The target is an acyltransferase from Haloferacales.

Target sequence: MGIIGPASILHVEGNFSIGDSYVNSHARILCGDEITIGDDVAIAWNVEILDDDRHEISIGGTTSEQTAPITIEDDVWIGHDVSIHKGVTIHEGSVVASDSVVTSDVPSNTLAAGTPAEVIRENVSWGGSE

Starting nanobody, numbered sequentially along the chain: QVQLQESGGGLVQAGGSLRLSCAASGTISSSDEIGWYRQAPGKEREFVATIMDGDFKLYADSVKGRFTISRDNAKNTVYLQMNSLKPEDTAVYYCAVKRLATRSNYYWGQGTQVTVSS

The two are predicted to dock like this:
Amino acid sequence: MGIIGPASILHVEGNFSIGDSYVNSHARILCGDEITIGDDVAIAWNVEILDDDRHEISIGGTTSEQTAPITIEDDVWIGHDVSIHKGVTIHEGSVVASDSVVTSDVPSNTLAAGTPAEVIRENVSWGGSE
Amino acid sequence: QVQLQESGGGLVQAGGSLRLSCAASGTISSSDEIGWYRQAPGKEREFVATIMDGDFKLYADSVKGRFTISRDNAKNTVYLQMNSLKPEDTAVYYCAVKRLATRSNYYWGQGTQVTVSS
Repeated sequence: MGIIGPASILHVEGNFSIGDSYVNSHARILCGDEITIGDDVAIAWNVEILDDDRHEISIGGTTSEQTAPITIEDDVWIGHDVSIHKGVTIHEGSVVASDSVVTSDVPSNTLAAGTPAEVIRENVSWGGSE
Repeated sequence: QVQLQESGGGLVQAGGSLRLSCAASGTISSSDEIGWYRQAPGKEREFVATIMDGDFKLYADSVKGRFTISRDNAKNTVYLQMNSLKPEDTAVYYCAVKRLATRSNYYWGQGTQVTVSS
């Protein structure tokens, strides 16, 4: 059973699902298309998850899609004040450092950081697993 | 600016334990990552264990379950408890700080030698 902490905003016009996971306080989850959060995901406070960029830009006369699904797979840790953009998959066992902006996929068992987030370390394990 | 001084290295038999210490000078923010890397002769320096956001810990797969990183904020010191040591753990162990939010360069200590005999 997923838990979403106090003072959070959950606005769902599409399909939102969350497994056995925890989202801390002051989260902002805006789901226009699809947001899936798996099991054993830990999301710290003040995280923003939007599958809608709410700002279209034309590049050479082509407008990008306004929405694209977000998937957060199992055993992911997301630090505080992270922003996750549309169309991103954060793969199993990965870690997103606090204060990061995630605009592309994060591979399994990696640490990603920065604005925009980039992989800085591979083959990592988080938590006090026994 | 952060300065780092490692201690606690030495010679130990396989299966034994050592505790490394890293004394830091200066302020380390919650978004900074501090921890341990190691370099064996002829190999690249590799990640071992780090701590950030107070008590969030990351480990390399090869040491998880055997090594424990911890922190004493009153002493501004980070520790690496190394148990069940193997000869392949032999390396110079470095303490380092990286500012993750800016993906800064590492601030490195001088290193401490750990040698595990069979």

All structures and effects described here are computed, and come from comparing predicted interfaces with no experimental measurement.

The first candidate, Y59F/L100N, is predicted to bind far more weakly than the starting nanobody, which remains the reference. In the reference, Y59 of CDR2 forms a backbone hydrogen bond with target S125, and L100 of CDR3 rests against target A97 and A113. The candidate has no reliable modelled pose. Phenylalanine could still make the backbone bond, so suspicion falls on the polar asparagine facing two alanines, although the mutations are not tested separately.

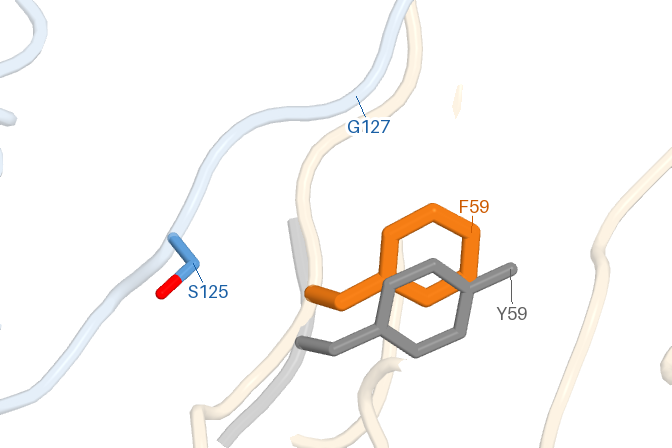
Y59F beside target S125 and G127, with the old side chain in gray, the new one in orange and target residues in blue. In every panel, a dashed line is a polar contact in that particular model; the text goes by what most predictions agree on, which may be fewer bonds.

With E33D/L100F/A101V, predicted affinity decreases sharply, and the reference is unchanged. E33 in CDR1 normally forms a salt bridge with target R121, while A101 in CDR3 only grazes target D99, G114 and T115. No convincing complex emerges for the candidate. The shorter aspartate may fail to reach the arginine, and a phenyl ring may be too bulky for the site that L100 occupies.

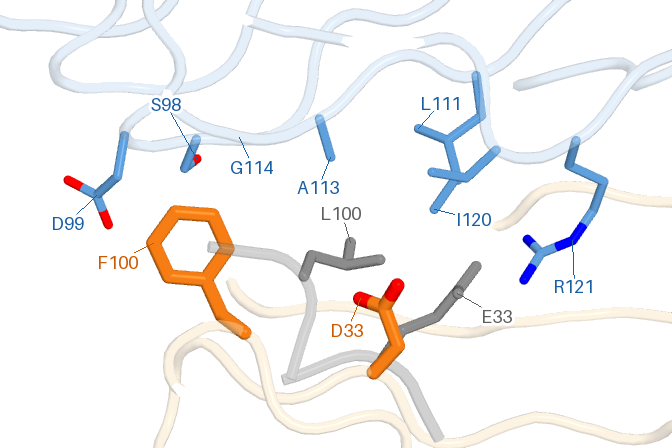
L100F and E33D, laid onto the reference pose, with target residues including A113, I120 and R121.

M52L/K57P/N105P leaves predicted affinity essentially unchanged and is not carried forward. In CDR2, L52 settles against target W77, which methionine only brushed, and P57 keeps the backbone hydrogen bond that lysine made with target G127. Position 105 in CDR3 makes no lasting contact either way. Framework D61 gains contacts with target N123 and V124, but CDR3 loses its packing from K98 to target I120 and from L100 to target A113, along with the hydrogen bond from R103 to that alanine. These shifts may cancel.

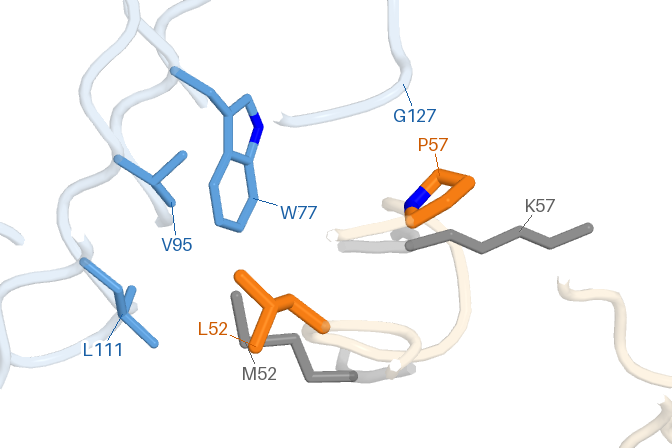
M52L and K57P with target W77, V95, L111 and G127.

The candidate F56N/L100F/R103S is expected to be a much weaker binder and is set aside. In the reference, F56 of CDR2 lies against target W77, V95 and W126. R103 of CDR3 forms a salt bridge with target E118, hydrogen-bonds to the target backbone at A113 and P116, and packs along target A113, E118 and I120. The candidate cannot be placed with confidence, plausibly because asparagine suits a hydrophobic patch poorly and serine has neither the reach nor the charge of arginine. L100F may also contribute.

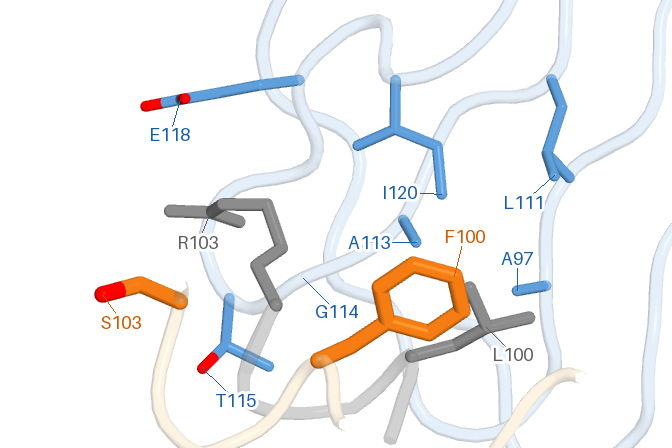
R103S and L100F among target residues including A97, A113, E118 and I120.

For L58I/A101R/R103K, the modelled interaction gets far weaker, so the reference stands. L58 in CDR2 ordinarily packs against target L111 and W126, but here the binding geometry is unresolved. Isoleucine branches closer to the backbone than leucine, lysine lacks the guanidinium group that lets arginine donate several hydrogen bonds at once, and R101 adds bulk next to the target. Any of these could be responsible.

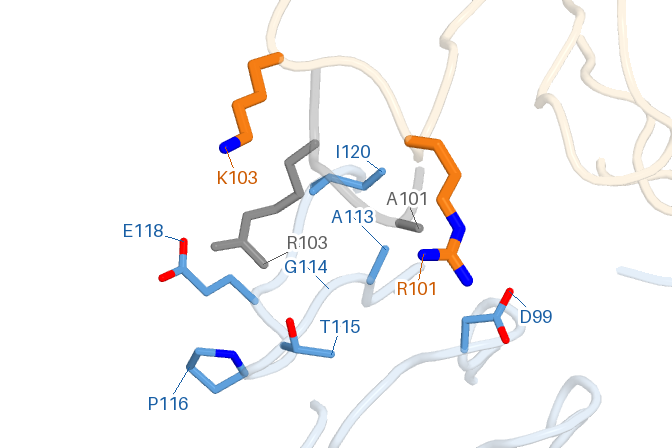
R103K and A101R, laid onto the reference pose, near target D99, A113, P116 and E118.

L58F/R103P brings a large decrease in predicted affinity and is discarded. No dependable pose is found. Proline cannot reproduce the salt bridge from R103 to target E118, and it restricts the CDR3 backbone. Phenylalanine keeps position 58 hydrophobic, but may not fit beside target L111 and W126.

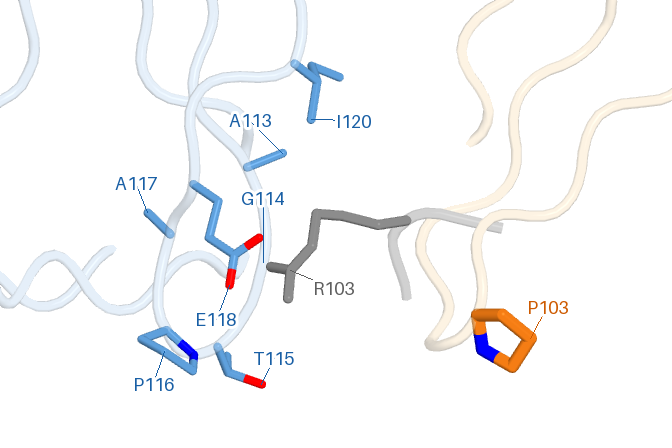
R103P, laid onto the reference pose, beside target A113 to E118 and I120.

The single mutation K98R is predicted to bind more tightly, and this candidate becomes the reference. The local contacts do not explain why: the CDR3 lysine packed against target I120, whereas the arginine gives up that contact and sits near the like charge of target R121. Farther away, binder L58 gains packing on target S125, and binder D61 gains packing and a backbone hydrogen bond with target N123. The benefit may therefore be indirect, arising from how the nanobody is seated.

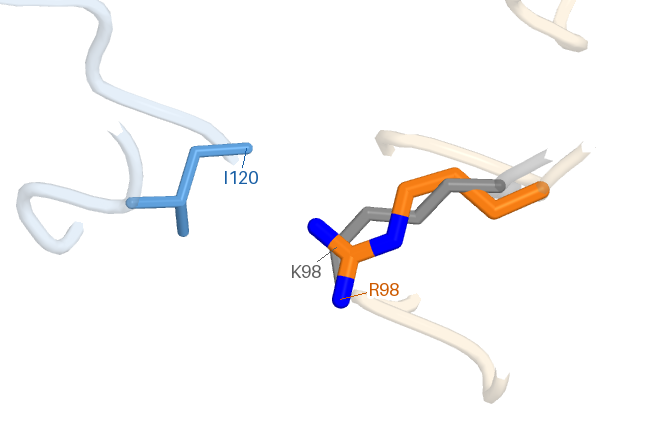
K98R and target I120.

Adding M52L alone gives a candidate expected to be a weaker binder, and methionine is kept. In this reference M52 packs against target L111, whereas leucine only skims target W77, V95 and L111. Binder L58 gains target V95 but loses V124 and S125, and binder D61 also loses target V124. With these neighbors, the longer, more flexible methionine appears to fill the space better.

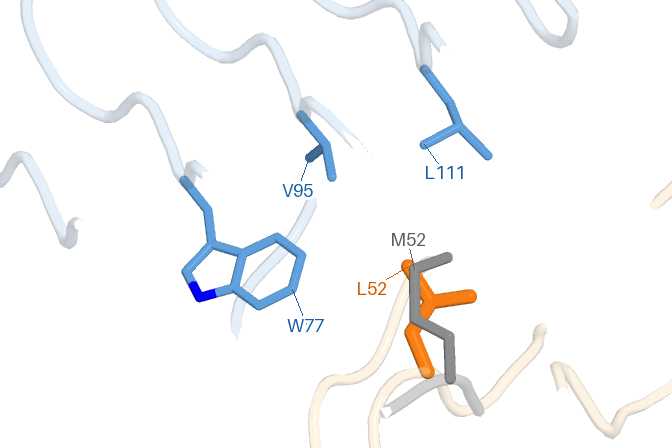
M52L with target W77, V95 and L111.

With M52L/F56V/K57P, the modelled interaction gets stronger, and all three mutations join K98R in the reference. L52 trades target L111 for W77. V56 retains the packing that phenylalanine made on target W77 and W126, though not on V95. P57 packs against target G127 and forms a backbone hydrogen bond with it, where the reference lysine made only glancing contact. Binder D61 loses target V124. Since M52L alone is unfavorable, its effect seems to depend on its neighbors: valine may make room for it, or proline may steady the CDR2 backbone.

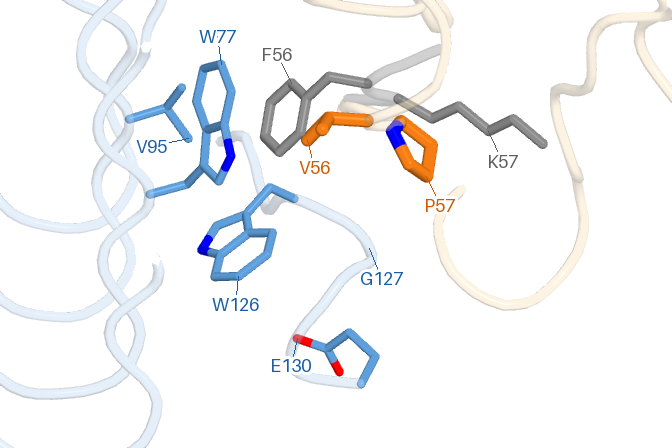
F56V and K57P with target W77, V95, W126, G127 and E130.

Predicted affinity falls steeply with L58P/R103Y, which is not retained. By now binder L58 is nestled among target V95, L111, V124 and W126, and binder R103 still pairs with target E118. The candidate yields no trustworthy pose. Proline probably fills the hydrophobic site poorly and may distort the binder's strand, while tyrosine offers the glutamate no positive charge.

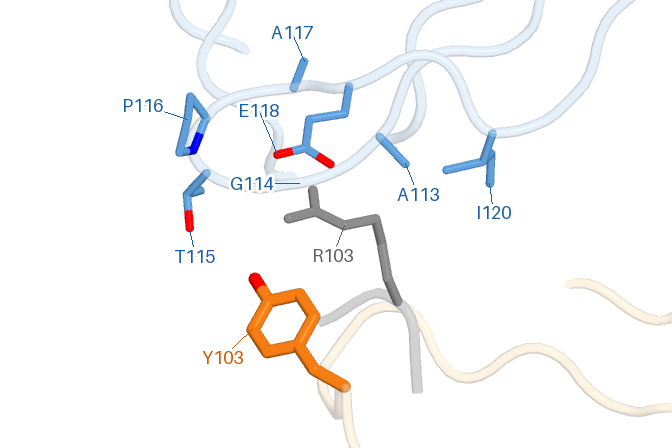
R103Y, laid onto the reference pose, beside target A113 to E118 and I120.

S31N/D53N is predicted to bind more weakly, leaving the reference in place. In CDR1, N31 lightly touches target H80 and D99, little more than serine did at D99. In CDR2, N53 preserves the hydrogen bond that aspartate made with target S98 but no longer packs against target W77. That lost packing, or the lost negative charge, could account for the decrease, although S31N cannot be excluded.

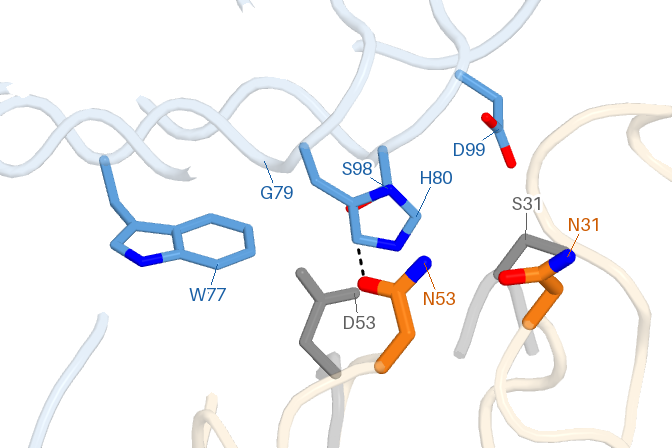
D53N and S31N with target W77, G79, H80, S98 and D99.

The modelled interaction becomes much weaker with T50K/L58S/L100N, and the reference is kept. No well-defined complex is obtained. Small or polar residues replace both binder L58, in its hydrophobic site, and binder L100, against target A97. T50 in CDR2 lies at the edge of contact with target R121, so a lysine there may add repulsion.

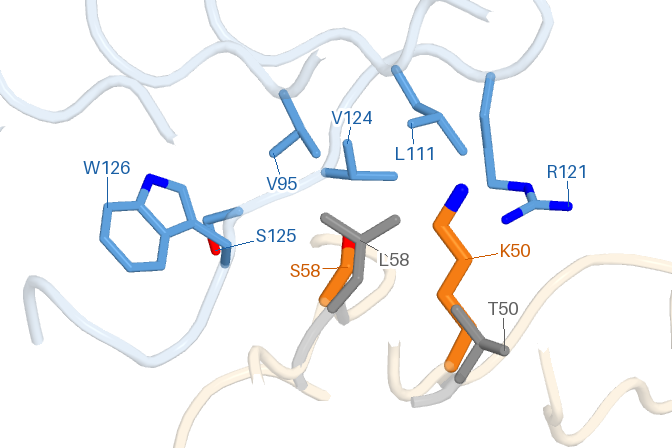
L58S and T50K, laid onto the reference pose, with target residues including L111, R121 and W126.

P57R/L58I/R103K is expected to be a far weaker binder and is dropped. R57 keeps the backbone bond to target G127 but loses proline's packing. I58 still meets target V95, L111 and V124, but not W126. K103 preserves the salt bridge with target E118, yet loses the hydrogen bonds to target A113 and P116 and the packing on E118 and I120. Binder L52 also leaves target W77, while binder S31 gains a hydrogen bond to target D99. The pattern suggests that charge and hydrophobicity alone do not substitute for side-chain shape.

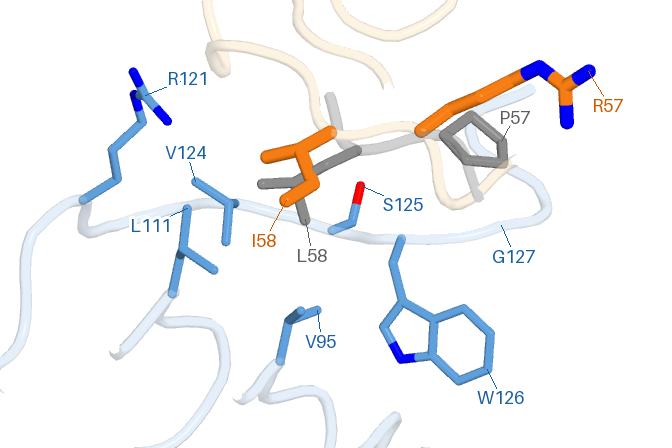
L58I and P57R with target residues including V95, L111, W126 and G127.

For S104G/N105P, predicted affinity increases, and the candidate becomes the reference. Neither CDR3 position touches the target consistently, before or after mutation. Elsewhere, binder S31 gains a hydrogen bond to target D99, and binder Y106 loses one to target R121. This exchange does not clearly explain the gain. Glycine and proline often favor turns, so the pair may help shape the loop just after R103.

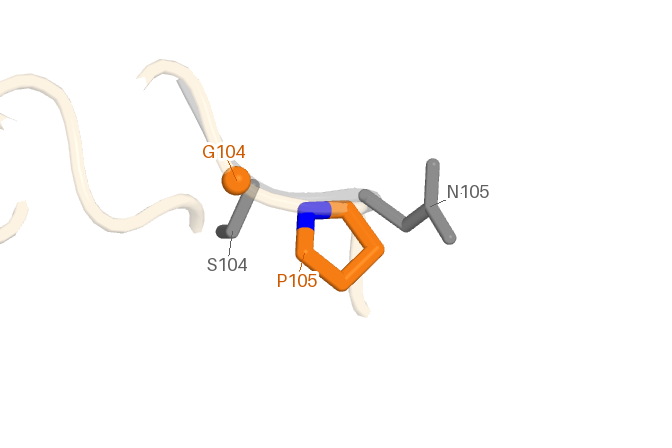
S104G and N105P, with no target residue close enough to be drawn.

S30N/D53L/Y59N is predicted to bind much more weakly and is not adopted. In CDR1, N30 loses the hydrogen bond that serine made with target H80. L53 packs on that histidine, but gives up target W77 and cannot hydrogen-bond to target S98. N59 keeps the backbone bond to target S125 while losing tyrosine's packing on target S129. New contacts from binder V56 to target W126 and from binder Y106 to target R121 apparently do not compensate.

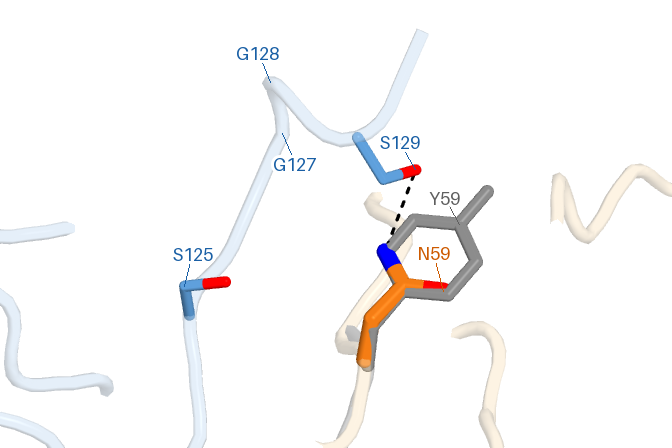
Y59N with target S125, G127, G128 and S129.

The best design overall carries M52L/F56V/K57P/K98R/S104G/N105P. It has a confidently modelled interface and is predicted to bind far more tightly than the starting nanobody.

Final sequence: QVQLQESGGGLVQAGGSLRLSCAASGTISSSDEIGWYRQAPGKEREFVATILDGDVPLYADSVKGRFTISRDNAKNTVYLQMNSLKPEDTAVYYCAVRRLATRGPYYWGQGTQVTVSS

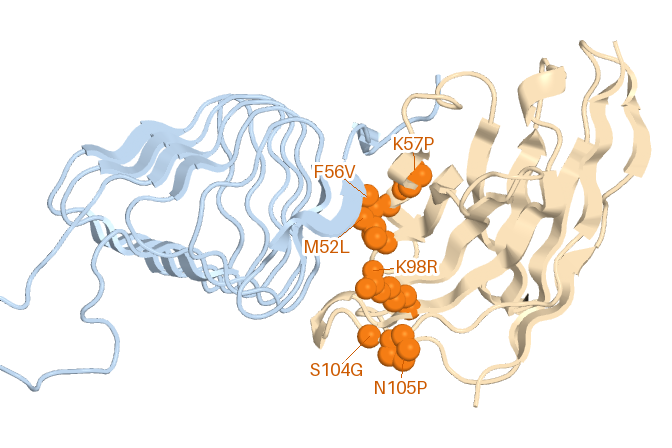
The final complex, with the target in pale blue, the binder in pale orange and side chains that differ from the start as orange spheres.

For this target, the predictions favor a binder that covers a hydrophobic patch and pairs backbones with the chain beside it. Binder L58 packs against target L111, V124 and W126, binder L52 and V56 meet target W77, and binder P57, Y59 and D61 bond to the target backbone at G127, S125 and N123. In CDR3, the favored residues are leucine at 100, against target A97, and arginine at 103, which reaches both target E118 and the neighboring backbone. Polar contacts complete the surface: binder E33 and Y37 engage target R121, and binder S30, S31 and D53 engage target H80, D99 and S98.

The predictions argue against replacing binder L58, L100 or R103, even with similar residues, and against giving up D53, although each of these was only changed alongside other mutations. They also argue against M52L without its CDR2 partners. The gains in predicted affinity come from arginine at 98, the combined CDR2 changes and the glycine–proline pair at 104 and 105, all of which leave those central side chains in place.